Scientist: The starting design is a 74-residue minibinder against a dehydrogenase from an unclassified Pseudomonas.

The target sequence is: MNMPTQLQAYAAAQALVDALDRRDTDTLQQGFCISDAVLEEVYQALDDSFDPGSRLSLAPVALAFAERGGQRRFIDLYQQNDQAVALDCVLFADGQPSETAVYLALHQVDGQWLAHYKYIGH

The starting binder is: NEEEERRRVMRELKEELEKLADEFPDFDPEKHDEYKRLIMKQFEEGIKQGVSPEEAAKYLVEELKKIAEQAENQ

Co-folded model of the target and the binder:
């Protein structure tokens, strides 16, 4: 199994998180294959976690993957099994790390690394 | 001043990214442009969070080089 580079993983994750930030339903459903029912759950989780109008983002890429002296990395990229690459991403709100993370799987299609939503939580 | 240093490093970063395009002619130009836009945005975001301009630029160039090298070997 090939592993993405950090920038490849970041680009895939950013595409999904940007769509979450904009509440871009079409992109989330068409581009990331999130069903209507799951998307309702996603929007509820965002509403529960963040104030209205908060801008969601990832850590800047230069900081995202770095070890933090025993603290949780802002983005953790790892092989979950021989068929799955996982990406655990702390969500930033208005430029500050939050208690909430989005958990993604990465897949390669035609040389492109694409993110699939798994869940959102602690 | 720090703003002038940031602008100088930004110009140098853009130059390095263009050199990578020349060095790896098999790398898809459209994908190179997409990564370049991401890199420039992330350069500025890193500086807002206290990353030095030189370290951010070095990291970003090395990451794109890895991607371009993968494309050459495929």
């Amino acid at each position: 199994m090939n592993m993405p580079t950090q920038l490849q993983a970041y680009a895939a994750a950013q595409a999904l998180v940007d769509a979450l930030d904009r509440r871009d339903t079409d992109t989330l459903q068409q581009g990331f294959c999130i069903s209507d029912a799951v998307l309702e759950e996603v929007y509820q989780a965002l509403d529960d976690s963040f104030d209205p109008g908060s801008r969601l983002s990832l850590a800047p890429v230069a900081l995202a993957f770095a070890e933090r002296g025993g603290q949780r990395r802002f983005i953790d990229l790892y092989q979950q099994n021989d068929q799955a690459v996982a990406l655990d991403c702390v969500l930033f709100a208005d430029g500050q790390p939050s208690e909430t993370a989005v958990y993604l799987a990465l897949h390669q299609v035609d040389g492109q690394w694409l993110a699939h939503y798994k869940y959102i939580g602690h | 001043n720090e703003e002038e240093e940031r602008r100088r490093v930004m110009r140098e970063l853009k130059e390095e990214l263009e050199k990578l395009a020349d060095e790896f002619p098999d790398f898809d130009p459209e994908k190179h442009d997409e990564y370049k836009r991401l890199i420039m945005k992330q350069f500025e975001e890193g500086i807002k969070q206290g990353v030095s301009p030189e370290e951010a630029a070095k990291y970003l160039v090395e990451e794109l080089k890895k991607i371009a090298e993968q494309a050459e070997n495929q």

How does it sit?

Colleague: The structures and effects here come from a prediction model, and real binding may differ. The binder uses its second and third helices and the loop between them. Its Y35, L38, I39, E63 and I67 surround target L7, while its Q42, Q70 and Y59 hydrogen-bond to target Y10, Q8 and Q6, respectively. Alongside, binder Q42, E45, Q49, V51 and Y59 cover the target stretch from P60 to L63.

Scientist: What does the replacement Q70->E do?

Colleague: Predicted affinity is much lower. Glutamine here, on the third helix, hydrogen-bonds to target Q8, and with glutamate the model cannot place the binder reliably. Glutamate has a similar shape but adds a charge and cannot donate a hydrogen bond, and either difference could matter.

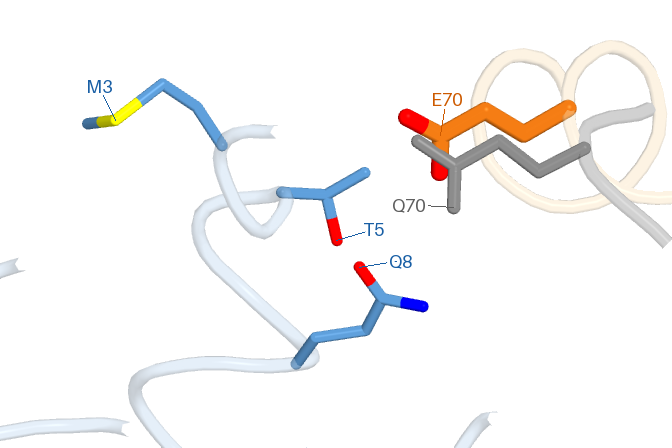
Q70->E overlaid on the earlier pose near target M3, T5 and Q8, with the old side chain gray, the new one orange and target residues blue. Dashes in these pictures mark polar contacts in a single prediction; the text counts only contacts that most of the models share.

Scientist: What about D22->E, in the first helix?

Colleague: That lowers predicted affinity. Neither acid keeps any contact with the target, so the contacts don't explain the loss.

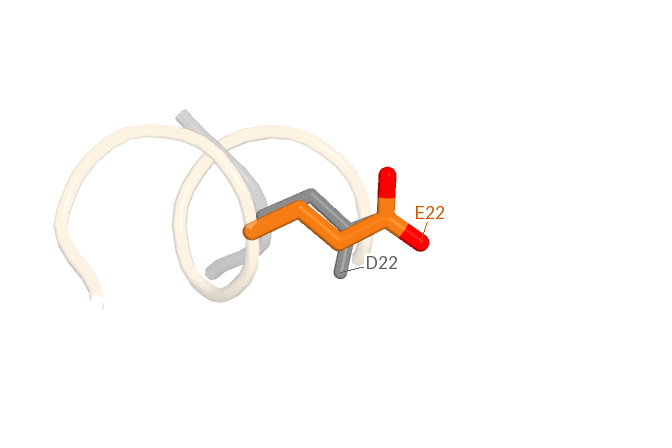
D22->E, with no target residue close enough to draw.

Scientist: And Q42->K, in the second helix?

Colleague: Predicted affinity falls sharply. The glutamine rests against target Y10 and V61, hydrogen-bonding to Y10 and to the backbone of V61, so it links the two target segments. With lysine, no dependable binding arrangement emerges. An amide can both donate and accept hydrogen bonds, whereas lysine only donates and brings a charge that is probably awkward to bury here.

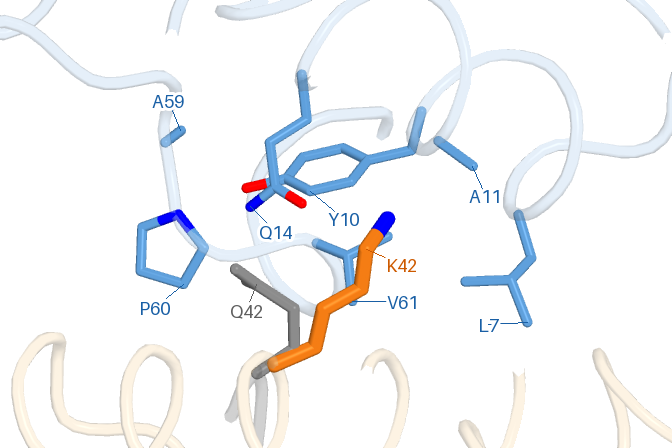
Q42->K overlaid on the earlier pose among target L7, Y10, P60 and V61.

Scientist: How does I39->E fare?

Colleague: It gives far lower predicted affinity. This second-helix isoleucine lies against target L7, and the glutamate variant has no well-defined placement. A carboxylate beside a leucine would give up water without gaining a polar partner.

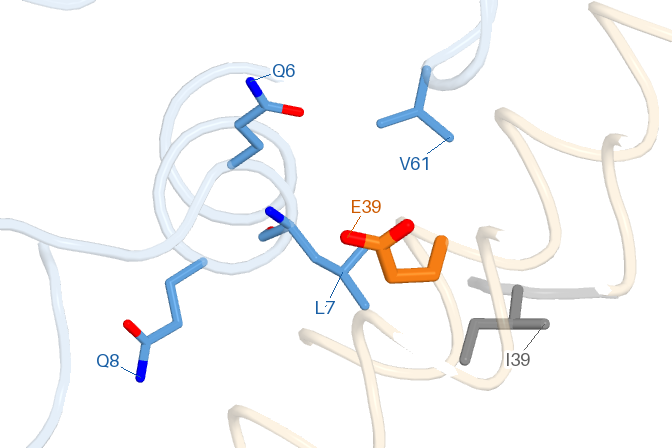
I39->E overlaid on the earlier pose near target Q6, L7, Q8 and V61.

Scientist: And I39->M at the same position?

Colleague: Predicted affinity is again much lower, and the docking is just as uncertain. Methionine is nonpolar, so charge cannot be the whole explanation. Both replacements lose isoleucine's compact, branched shape, which may be what fits against target L7 or supports the binder's own helices.

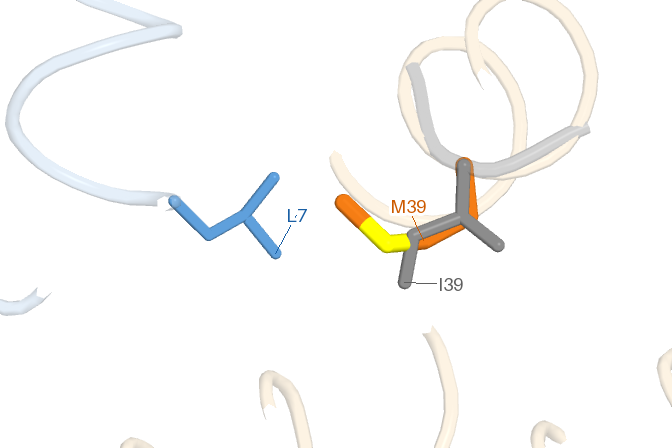
I39->M overlaid on the earlier pose beside target L7.

Scientist: What happens with K41->E?

Colleague: Predicted affinity is higher, and this variant becomes the working design. The position is on the second helix at the edge of the interface, where lysine and glutamate both only graze target Q14. Glutamate could accept a hydrogen bond from that amide, but the contacts at this step don't show why the charge reversal helps.

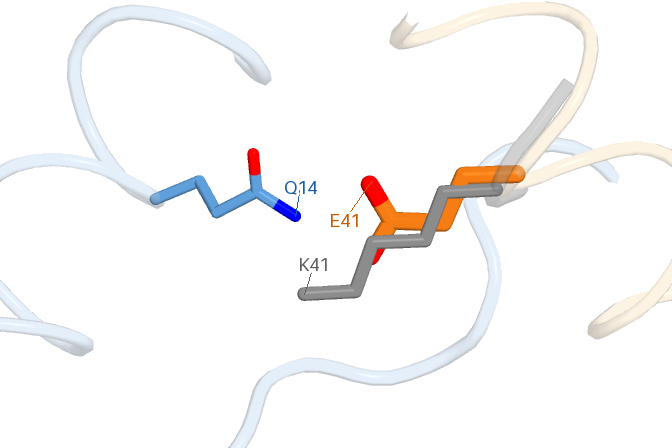
K41->E beside target Q14.

Scientist: With E41 in place, what does V51->L do?

Colleague: It brings a large drop in predicted affinity. The valine, in the loop between the second and third helices, nestles against target A62 and L63. With leucine the model is unsure where the binder belongs, which suggests that this spot needs more than just a nonpolar side chain.

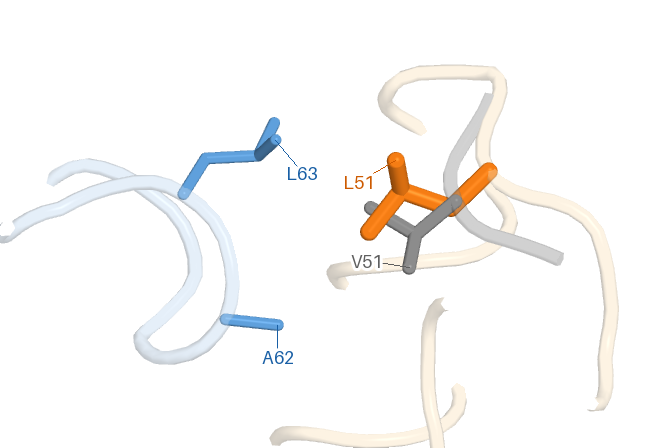
V51->L overlaid on the earlier pose beside target A62 and L63.

Scientist: What about I67->H, on the third helix?

Colleague: Predicted affinity is far lower. The isoleucine fits against target T5, L7 and Q8, and histidine leaves the complex poorly defined. A flat, polar ring is probably a poor substitute for branched hydrocarbon beside that leucine.

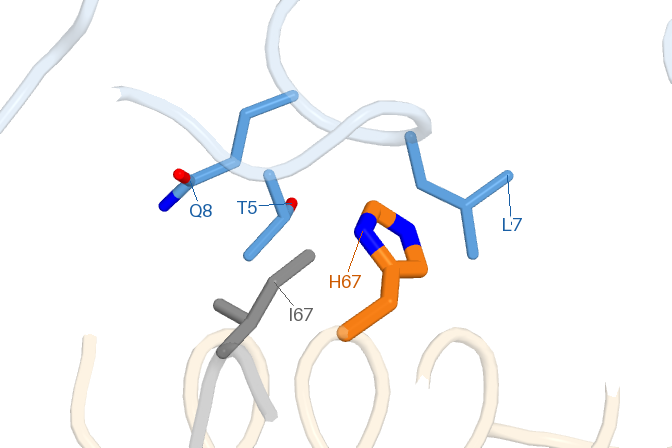
I67->H near target T5, L7 and Q8.

Scientist: And K31->T?

Colleague: Here predicted affinity drops steeply. From the second helix, the lysine just reaches target Q112, while the shorter threonine keeps no contact. Reach may matter, but losing so light a touch hardly accounts for a change this large.

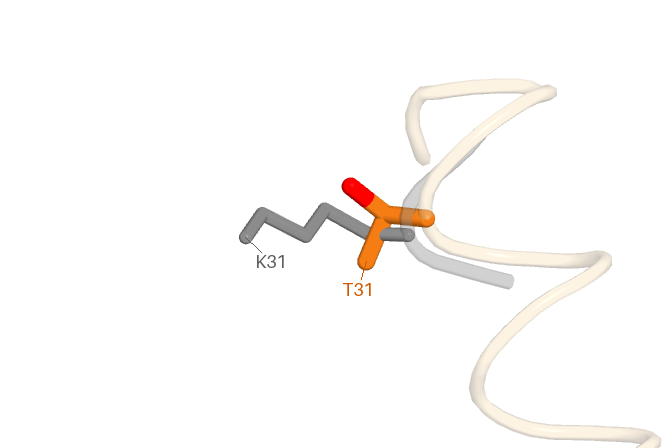
K31->T with the old binder overlaid on the new pose and no target residue close enough to draw.

Scientist: Back at binder position 67, how does I67->N do?

Colleague: Much lower predicted affinity results, with no trustworthy placement to replace the packing against target T5, L7 and Q8. Asparagine is smaller than histidine but also polar, so the two results together suggest a need for isoleucine's nonpolar surface.

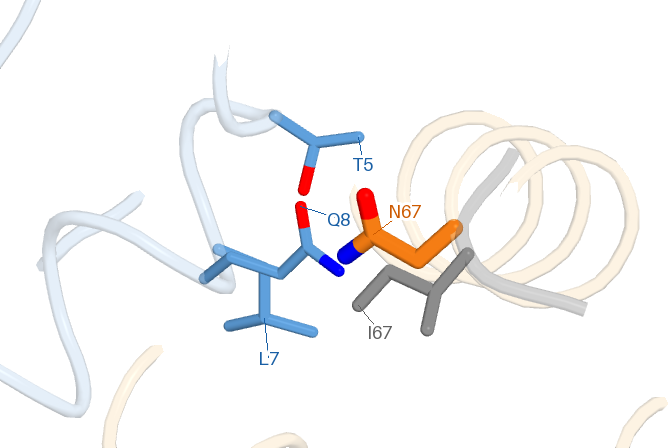
I67->N overlaid on the earlier pose near target T5, L7 and Q8.

Scientist: What does Q70->E do now that the working design carries E41?

Colleague: Predicted affinity is far lower in this background too, and the binder's position again becomes uncertain. The glutamine now only brushes target M3, T5 and Q8, so losing a hydrogen bond to Q8 is unlikely to be the full explanation.

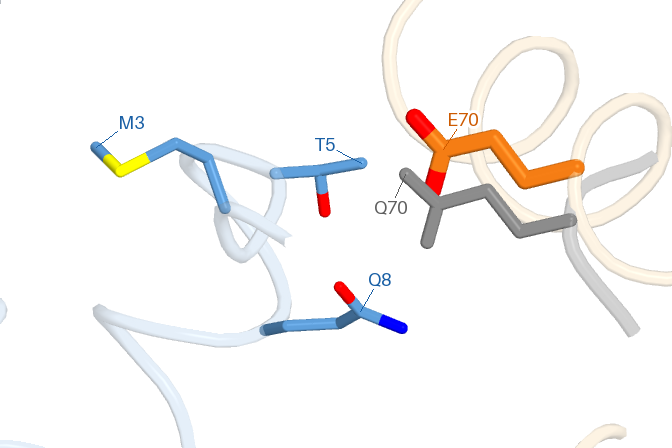
Q70->E near target M3, T5 and Q8.

Scientist: And Q70->V?

Colleague: That also lowers predicted affinity greatly. The light contacts with target M3, T5 and Q8 give way to an unresolved interface. Valine is uncharged, so the common loss with glutamate is the neutral amide. That group may suit this polar edge, though such faint contacts leave the reason unsettled.

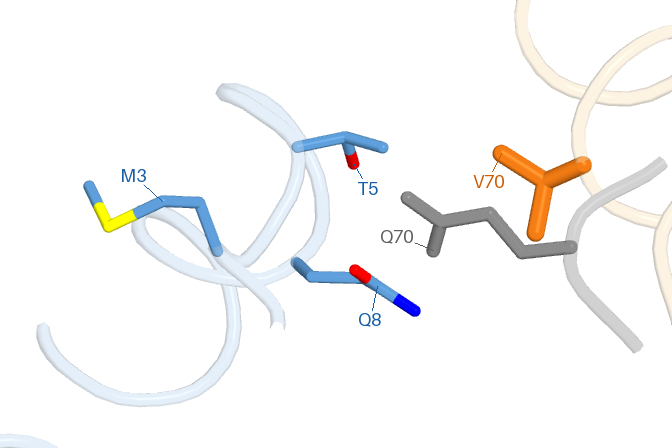
Q70->V overlaid on the earlier pose near target M3, T5 and Q8.

Scientist: What comes of Y59->I?

Colleague: Predicted affinity is much lower. This third-helix tyrosine does two jobs, hydrogen-bonding to target Q6 and lying against target V61 and A62. Isoleucine has neither the hydroxyl nor the broad ring, and the model finds no convincing fit. This step cannot tell us which feature matters more.

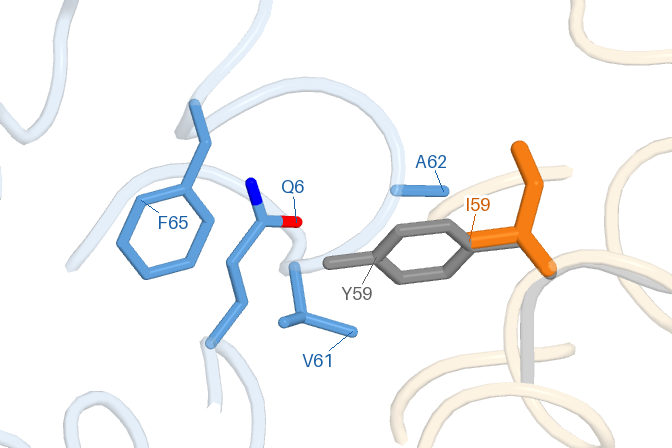
Y59->I overlaid on the earlier pose among target Q6, V61, A62 and F65.

Scientist: How about Q49->W, near the end of the second helix?

Colleague: Predicted affinity falls a long way. The glutamine sits against target P60 and L63. Tryptophan touches those and also target F74, F92 and P97, with a hydrogen bond to target Q96 and another from its own backbone to target R68. But the binder now sits differently, so these contacts are not simply additions to the old interface. The bulky ring may not fit the original arrangement.

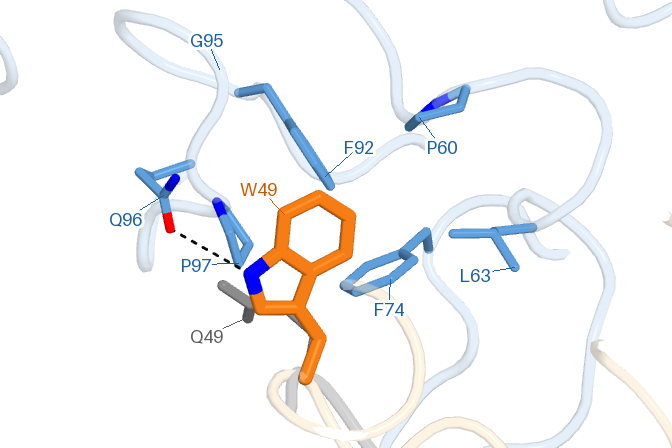
Q49->W with the old binder overlaid on the new pose, near target P60, L63, F74, F92, Q96 and P97.

Scientist: What does L38->Q do?

Colleague: It makes predicted affinity far lower. This second-helix leucine covers target L7, Y10 and A11, a largely nonpolar patch on one helix. With glutamine the binder has no clear docking position, plausibly because an amide is costly to bury on that surface.

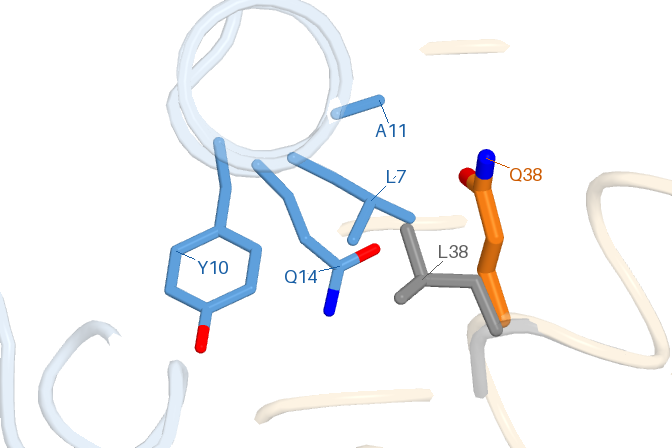
L38->Q overlaid on the earlier pose among target L7, Y10, A11 and Q14.

Scientist: And Q74->I, at the binder's C-terminus?

Colleague: The result is much lower predicted affinity. Glutamine skims target N2 and Q108, and isoleucine holds no contact. A polar residue may suit those amide neighbours better, but the contacts are too slight to explain the size of the loss.

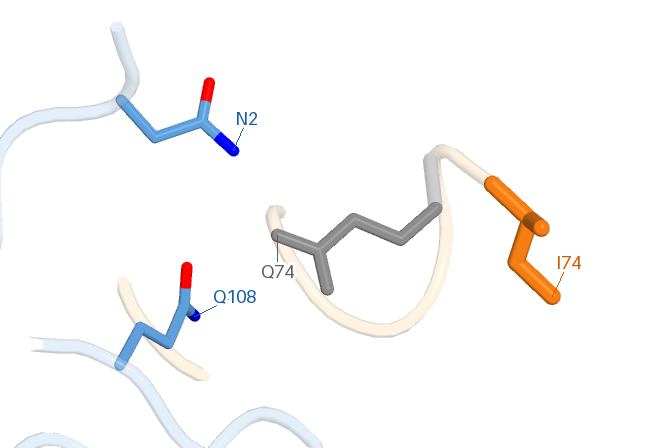
Q74->I near target N2 and Q108.

Scientist: Returning to the loop, what about V51->A?

Colleague: Predicted affinity drops sharply, and the model no longer settles on a placement. Alanine has less surface to offer target A62 and L63. Since the larger leucine also fares poorly, the site seems to need valine's particular size and branching.

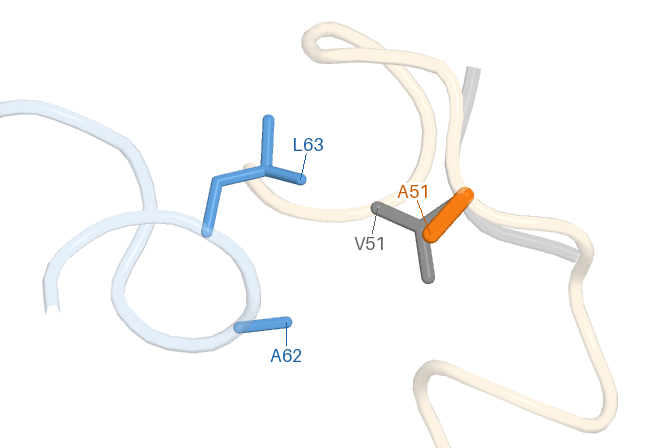
V51->A overlaid on the earlier pose beside target A62 and L63.

Scientist: What happens with E45->A?

Colleague: Predicted affinity is higher, so the working design now carries A45 along with E41. On the second helix, glutamate and alanine both rest against target P60. A proline ring offers no partner for a carboxylate, so alanine may keep the useful contact while removing an unneeded charge. It also favors helix formation, which could contribute.

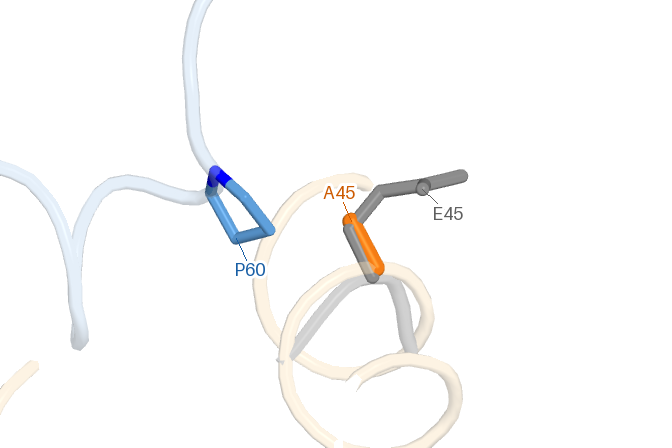
E45->A beside target P60.

Scientist: And S52->K?

Colleague: Predicted affinity is essentially unchanged, and the working design keeps its serine. Neither residue at this loop position holds a contact with the target, which is consistent with the neutral result.

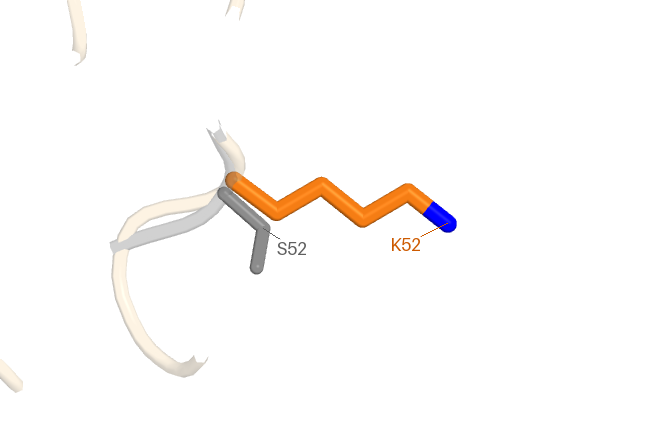
S52->K, with no target residue close enough to draw.

Scientist: Which design comes out best overall?

Colleague: The one with K41->E + E45->A, whose predicted affinity is far higher than the starting design's.

Its sequence is: NEEEERRRVMRELKEELEKLADEFPDFDPEKHDEYKRLIMEQFEAGIKQGVSPEEAAKYLVEELKKIAEQAENQ

Its interface is modelled with confidence and retains the starting contacts. Binder E41 now hydrogen-bonds to target Q14, binder K31 hydrogen-bonds to target Q112, and binder K66 rests against target T5.

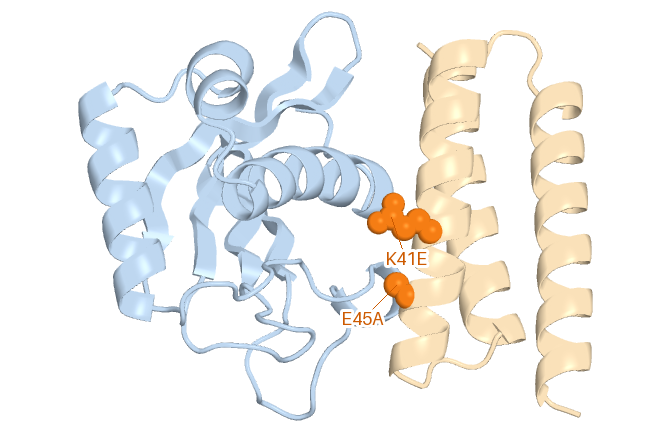
The whole final complex, with the target pale blue, the binder pale orange and the side chains that differ from the start as orange spheres.

Scientist: So what does this target want from a binder?

Colleague: The predictions favor a closely fitted nonpolar cluster around target L7, with leucine at binder position 38 and isoleucines at 39 and 67. Binder Y35 and E63 complete that site, though neither is varied here. Along target P60 to L63, they favor alanine at binder position 45, glutamine at 49 and valine at 51. Binder Q42 and Y59 bridge the two target segments, each combining packing with hydrogen bonding. At the rim, the preferred binder residues are polar: glutamate at 41, lysine at 31 and glutamines at 70 and 74.

The predictions argue against polar replacements in the nonpolar cluster, lysine at binder position 42, a bulky ring at 49 and shortening the tyrosine at 59. Even mild nonpolar swaps at 39 and 51 are disfavored, so shape appears to matter as well as hydrophobicity.